Designing a small binder for a fasciclin domain protein

The target is a fasciclin domain protein from Acetobacteraceae, and the sequence shown may be just one domain of it.

Target sequence: MRFGTIAARLTATIGISLAALAGLASNAQAQNRNCVDTLMGLDGGSRFAGVLALTHVAEDIKGAGYFTIFAPTDAAIGAASFLADRIFPMQSGSQRQPDPVLGPAAVNAHILDGRYTSASLKPGETVTTRTRAGNQITVTNQEGKVTITGYGGATATVVRADIPCANGVIHVIDHVLIRDR

The site combines a largely nonpolar helical patch (F82, L83, V101, L102), strand residues including R130, Q136 and Y151, and loops that carry D99, G152 and the charged run R179, D180, R181. The binder is a 71-residue miniprotein that meets this surface with two helices.

Starting binder: SASEREFLAAYMRYVREEFREQDSFQEEKIAGVSPGQAEQREHLRKRLARWRRLEVLTMARLERLYAEEPD

The two are predicted to dock like this:
């Protein structure tokens, strides 16, 4: 009876803590899963994720530091230039190897050092910054619509923002951030 | 095709301009580092060296693609 009473109170206390920890653990596990693994799990983004995962960039962004990744959809890549098709090959059953130079360069043109969420840019603000590839991009928040202008005026819209990963954040975009015309 | 060759030629010019602008920007940042911040200066120098190597590799690859693309 004393053992059962102590176990019931400990169970209730542990239960409350476990429920709170489960909520925190759920967020922590989403944040502890690195950005590479998170990208590999996104539907409709296999071409971009494949190049990232199959090049040295995967190791570069698994380590220390925080990153922001603008991940184009497979549809966005398919609608772009012949160069985008070559850089980001189809990840179908007959898999083409990514270009060992242009693949990393293009993937790095979609990655910023630092964690920048949609809240990092206030409505009406514009920021100009440089990607890991060194090229300049411009990010604009117009009434909640976040757009990126990249190489040669290529413009993309964020269609799914703030996907968390342990070392950063992923934003899904509707256009590649490389010159397509 | 001829249009793909023209696209690659324009793309290479744009990439050279971007690397030139980055090179100038990073040199200015390095020159602006306080004399007492040797670690930050070394970090910026390493980043600039990485980007200069990336330019060489990227341009060499694009030149090869251009040469391989038929008229």
């Amino acid at each position: 009876m004393r053992f059962g009473t102590i176990a019931a109170r400990l169970t209730a206390t542990i239960g409350i803590s476990l429920a709170a920890l489960a909520g925190l653990a759920s967020n922590a596990q989403a944040q502890n899963r690195n950005c590479v693994d998170t990208l590999m799990g996104l539907d409709g983004g296999s071409r971009f994720a494949g190049v990232l995962a199959l090049t040295h960039v995967a190791e570069d962004i698994k380590g220390a530091g925080y990153f922001t990744i603008f991940a184009p959809t497979d549809a966005a890549i398919g609608a772009a230039s012949f160069l985008a098709d070559r850089i980001f090959p189809m990840q179908s059953g007959s898999q083409r190897q990514p270009d060992p130079v242009l693949g990393p360069a293009a993937v790095n043109a979609h990655i910023l050092d630092g964690r920048y969420t949609s809240a990092s840019l206030k409505p009406g603000e514009t920021v100009t910054t440089r990607t890991r590839a060194g090229n300049q991009i411009t990010v604009t928040n117009q009434e909640g619509k976040v757009t990126i202008t990249g190489y040669g005026g290529a413009t993309a819209t964020v269609v799914r923002a703030d996907i968390p990963c342990a070392n950063g954040v992923i934003h899904v975009i509707d256009h590649v951030l490389i010159r397509d015309r | 095709s001829a249009s793909e060759r023209e696209f690659l030629a324009a793309y290479m010019r744009y990439v050279r301009e971007e690397f030139r602008e980055q090179d100038s920007f990073q040199e200015e940042k390095i020159a602006g580092v306080s004399p007492g911040q040797a670690e930050q200066r070394e970090h910026l120098r390493k980043r600039l060296a990485r980007w200069r190597r990336l330019e060489v590799l990227t341009m060499a690859r694009l030149e090869r693609l251009y040469a391989e693309e038929p008229d």

All structures and binding effects here come from computer prediction, not from laboratory measurement. Each variant is made from the best design so far, called the baseline, and compared with it.

1. Binder E4, in the first helix, rests against target F82. If the E4->R variant were built, would it bind better than the baseline? Result: Probably not; it is predicted to fall far short. The model cannot place this variant reliably on the target, so it offers no contacts that explain why reversing the charge with arginine costs so much.

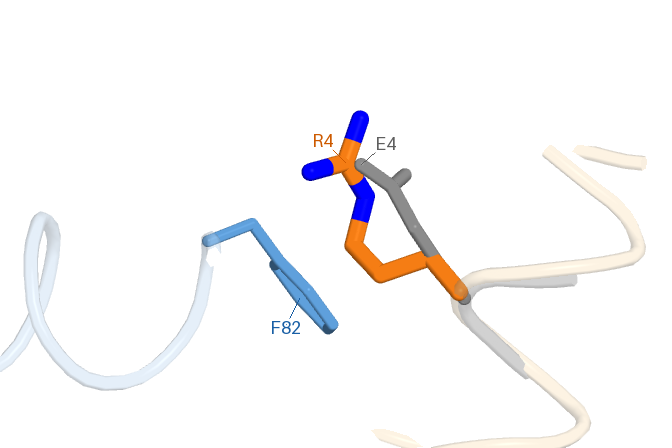
E4->R beside target F82, with the variant laid onto the earlier pose, the old side chain gray, the new one orange and target residues blue. Each close-up shows one of several predicted models, with close polar atoms joined by dashes; the text goes by what most predictions agree on, which may be fewer bonds.

2. Binder R61, in the second helix, forms a salt bridge with target D99 and lies against L102, while binder E4 touches F82. What do E4->I and R61->N together do to binding? Result: Predicted binding is greatly reduced, and no dependable pose emerges. Short, neutral asparagine cannot make the salt bridge, which may matter, but the blame cannot be divided between the replacements.

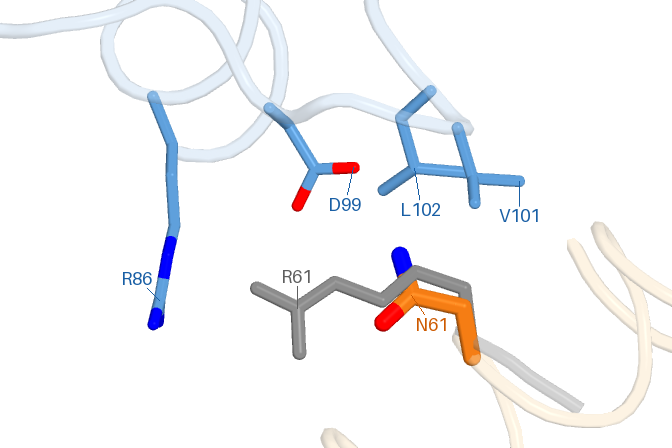
R61->N near target R86, D99, V101 and L102, with the variant laid onto the earlier pose.

3. Binder F7 sits among target S81, F82, L83, R179, D180 and R181. What verdict would you give F7->G? Result: Unfavourable; predicted binding goes down. Glycine only grazes F82 and R179. Binder E4 loses F82, although binder Y11 picks it up, and binder Q22 and L54 reach target R130 and A133. These gains apparently cannot make up for a ring that spans the nonpolar patch and the adjoining loop.

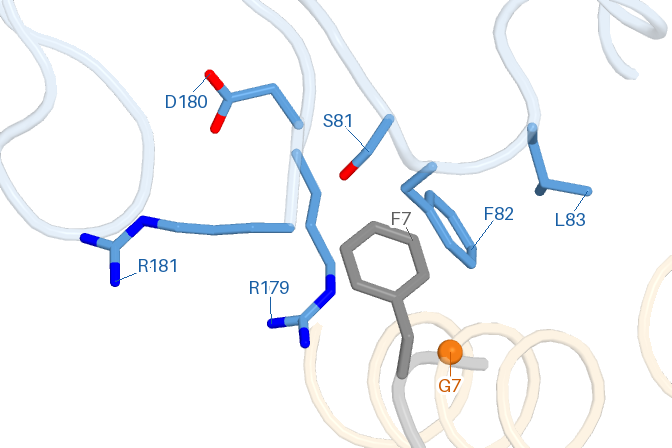
F7->G among target S81, F82, L83, R179, D180 and R181.

4. Binder L62 contacts target L102, and binder E4 contacts F82. Would a variant with E4->F and L62->F beat the baseline? Result: Probably not; it is expected to do far worse, with no trustworthy placement on the target. Aromatic rings beside nonpolar residues sound reasonable, but extra bulk needs room. Crowding is one possible cause, and neither replacement is isolated.

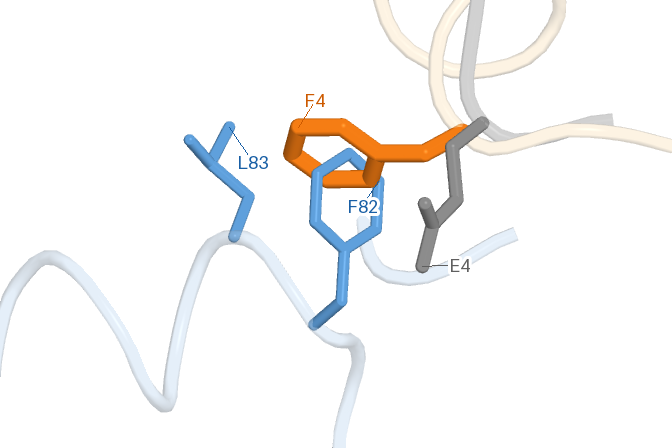
E4->F near target F82 and L83, with the variant laid onto the earlier pose.

5. Binder E21, in the first helix, only brushes target R130. How would you sum up the effect of E21->K? Result: Reduced predicted binding, and the model settles on no reliable pose. Even without close contact, exchanging a negative charge for a positive one near an arginine may turn attraction into repulsion.

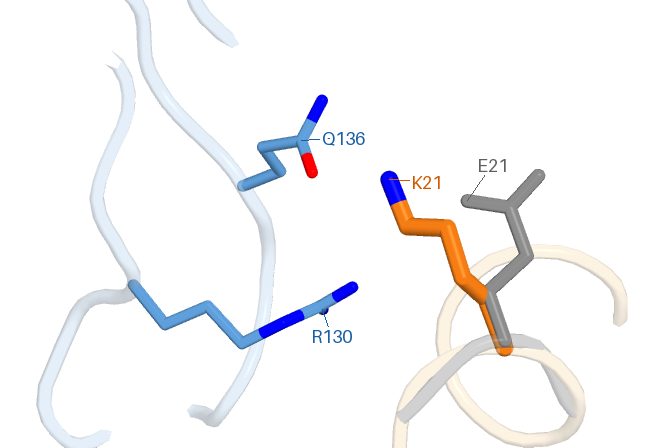
E21->K near target R130 and Q136, with the variant laid onto the earlier pose.

6. Binder F25 lies against target R130. What is your verdict on F25->W? Result: Favourable; predicted binding goes up, and W25 enters the baseline. Tryptophan touches the same arginine. Its broader, electron-rich ring may be a better surface for that positive side chain, though no new partner appears to account for the gain.

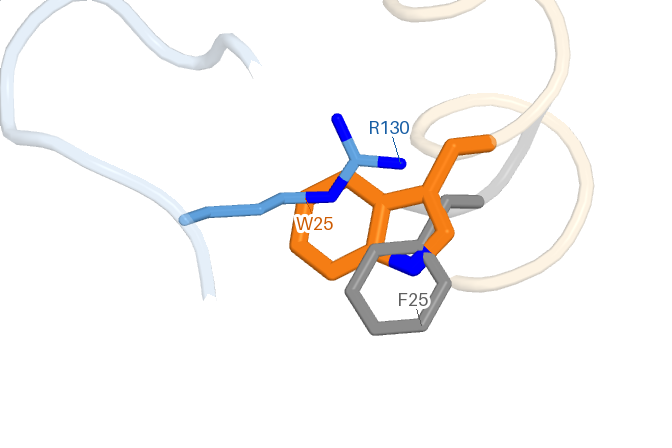
F25->W beside target R130.

7. Binder Y14 contacts target Y151, G152 and R179 and hydrogen bonds to the G152 backbone, while binder E4 still touches F82. Would E4->K with Y14->G outdo the baseline? Result: Most likely, yes; predicted binding improves, and both replacements are carried forward. K4 keeps the F82 contact, G14 scarcely reaches R179, and binder E18 gains a salt bridge with R179. Removing the tyrosine may give that pair room to meet, but neither replacement can take the credit alone. Since lysine is accepted here, positive charge by itself is an unconvincing explanation for the earlier E4->R result.

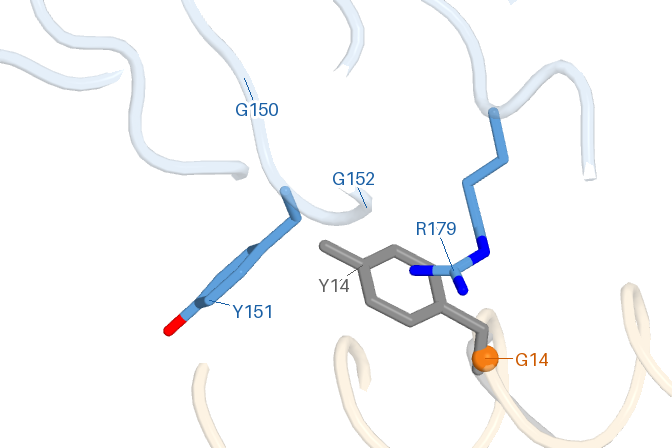
Y14->G near target G150, Y151, G152 and R179.

8. In this baseline, binder E21 makes a salt bridge with target R130 and a hydrogen bond with Y151. What is the consequence of E21->Q? Result: Binding is predicted to weaken. Q21 holds no lasting contact with the target, and binder Q22 gives up G134 while gaining a hydrogen bond to R130. Glutamine has nearly the shape of glutamate, so the missing charge is the likely cause.

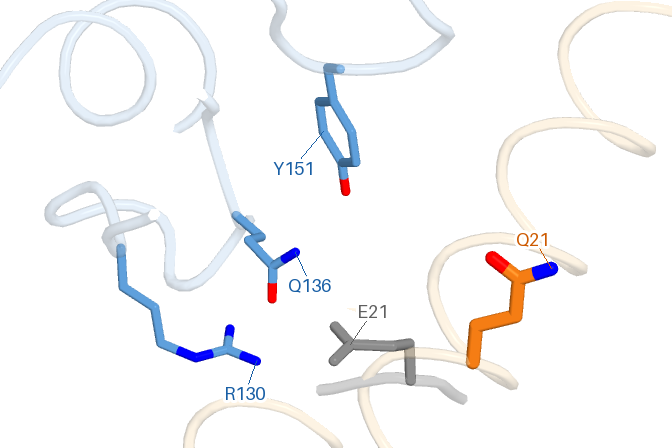
E21->Q near target R130, Q136 and Y151.

9. Binder E21 still pairs with target R130 and Y151. How would you judge E21->R? Result: Strongly unfavourable; predicted binding drops sharply. R21 finds no stable partner, the binder shifts on the target, and the salt bridge from binder E18 to target R179 is lost too. Putting a positive charge where R130 had its negative partner seems to disturb the interface well beyond that spot.

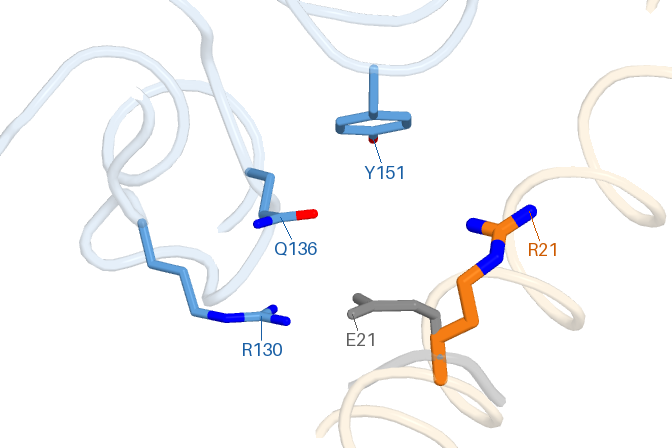
E21->R near target R130, Q136 and Y151.

10. Binder Y11 rests on target L83 and R179. Would the Y11->K variant bind better than the baseline? Result: Probably not; the prediction is far worse, and the binder cannot be positioned with any certainty. A tyrosine ring can cover both a leucine and the long side chain of an arginine. Lysine probably covers them poorly, and it brings a like charge toward R179.

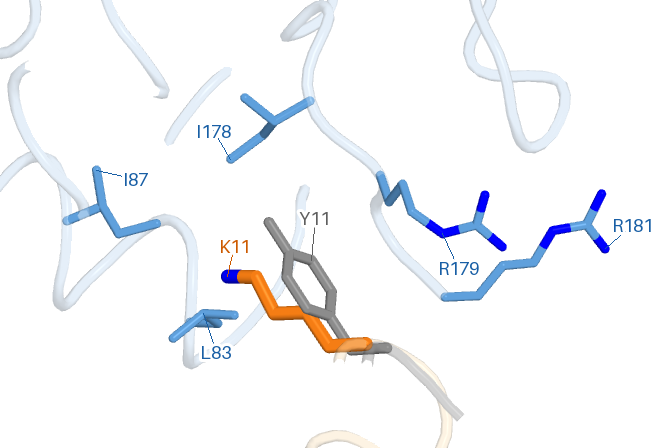
Y11->K near target L83, R179 and R181, with the variant laid onto the earlier pose.

11. Binder Q22 sits against target G134. What does Q22->H do to binding? Result: Predicted binding is essentially unaltered, and the baseline keeps Q22. Histidine also sits against G134, while binder W51 loses its contact with that glycine. One polar, largely uncharged side chain seems to stand in for another without adding anything.

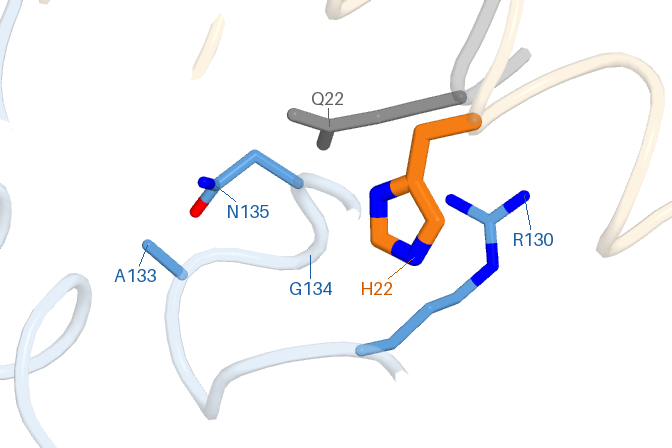
Q22->H near target R130, A133, G134 and N135.

12. Binder E21 bonds with target R130 and Y151, and binder L57, in the second helix, touches V101. What verdict suits E21->N combined with L57->M? Result: Unfavourable; computed binding falls a long way. M57 maintains the V101 contact, but N21 has no persistent partner. The lost salt bridge is the likelier cause, in keeping with E21->Q, although a cost from methionine cannot be excluded.

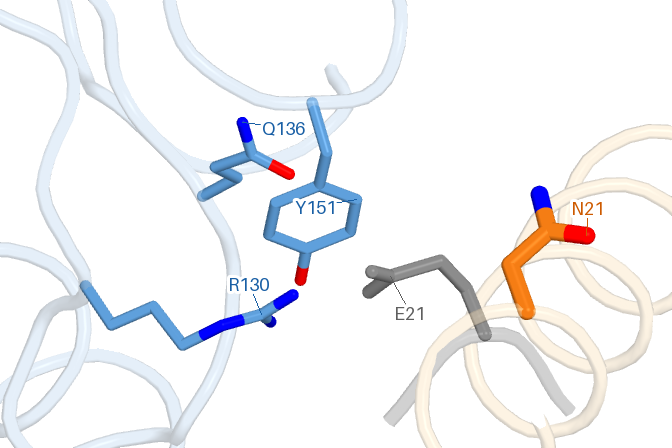
E21->N near target R130, Q136 and Y151.

13. Binder Q22 lies on target G134. Would Q22->D improve on the baseline? Result: Most likely, yes; binding is predicted to strengthen, and D22 joins the baseline. Aspartate forms a salt bridge with target R130 and a hydrogen bond with Q136. Binder E21 and W25 let go of R130, and binder L57 loosens from V101. Binder Y11 reaches R181, E18 hydrogen bonds to the G152 backbone, and R47 comes close to the like-charged R130. Position 22 appears to be a better place from which to offer R130 an acid, with a charge that histidine could not supply.

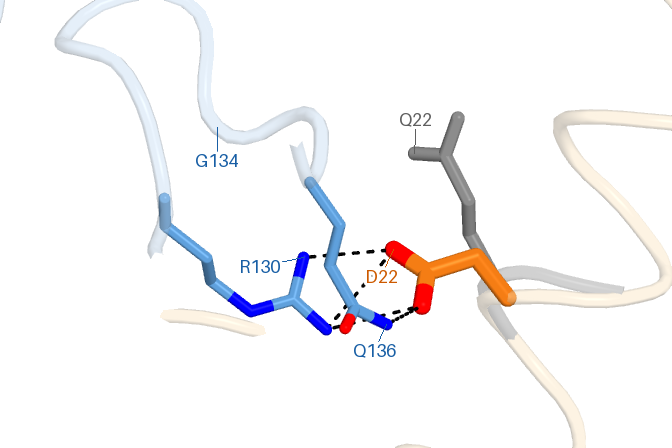
Q22->D near target R130, G134 and Q136, with the old binder laid onto the new pose.

14. Binder L57 now only skims target V101. How would you summarise the effect of L57->K? Result: Predicted binding is about the same, so L57 stays. Lysine skims V101 just as lightly. With so little contact at stake, this position can apparently accept either a nonpolar or a charged side chain.

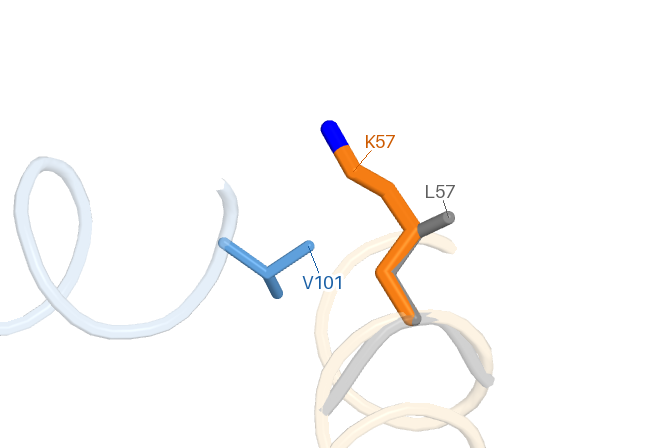
L57->K beside target V101.

15. Binder E21 has no regular contact with the target in the present baseline. What verdict would you give E21->R here? Result: Neutral; predicted binding is flat, and E21 is retained. R21 stays clear of the target too. The replacement that was so costly in variant 9 is now tolerated, probably because binder D22 has taken over the salt bridge with target R130.

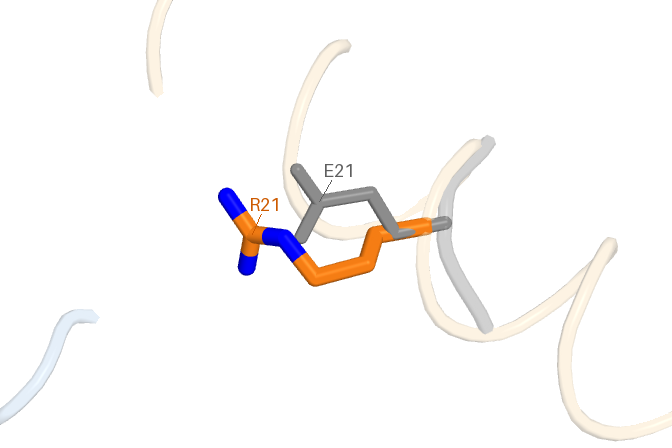
E21->R, with no target residue close enough to be drawn.

16. Binder R47, in the second helix, lies against target R130 despite their like charges. Would R47->Y beat the baseline? Result: Probably not; it is predicted to fall far short. Y47 makes no sustained contact. Binder D22 loses its hydrogen bond to target Q136, and binder W51 moves from N135 and Y151 to A133, while W25 returns to R130. R47 may help organise this cluster, which would outweigh any repulsion.

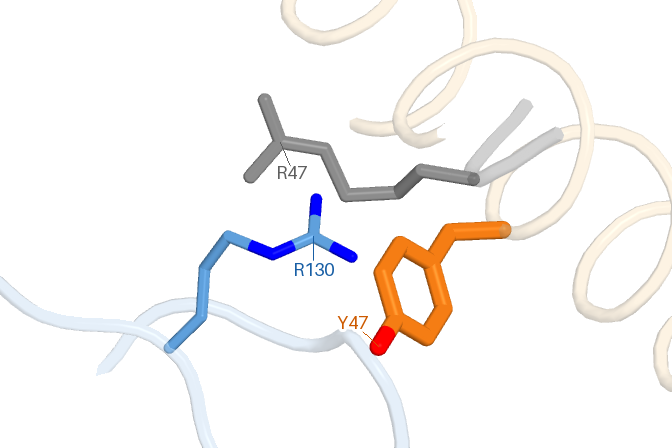
R47->Y near target R130.

The best design overall is variant 13, carrying E4->K, Y14->G, Q22->D and F25->W. It is predicted to bind far better than the starting design, and its interface is modelled with confidence.

Final binder: SASKREFLAAYMRGVREEFREDDSWQEEKIAGVSPGQAEQREHLRKRLARWRRLEVLTMARLERLYAEEPD

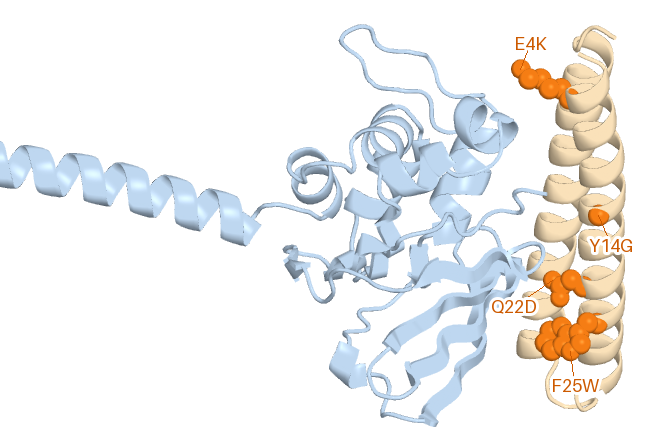
The whole final complex, with the target pale blue, the binder pale orange and the side chains that differ from the start shown as orange spheres.

So what does this target want from a binder? Around target F82, L83 and the R179 to R181 loop, the predictions favor aromatic rings at binder positions 7 and 11, with L8 alongside. They also favor acids facing the target's arginines: binder E18 pairs with R179, and D22 pairs with R130 while bonding to Q136. Tryptophan is preferred to phenylalanine at 25, though its R130 contact does not persist in the final design, and K4 and G14 are supported only as a pair.

On the binder's second helix, the predictions favor keeping R47 beside target R130. W51 covers target G134, N135 and Y151, and R61 bridges to D99, though neither is tested alone. Binder positions 21 and 57 appear tolerant once D22 is present. The changes to avoid, by these predictions, are stripping the ring from 7 or 11, putting tyrosine at 47, and neutralising or reversing whichever acid currently pairs with R130. Arginine at 4 also fares badly in the starting design, as do the pairs I4 with N61 and F4 with F62.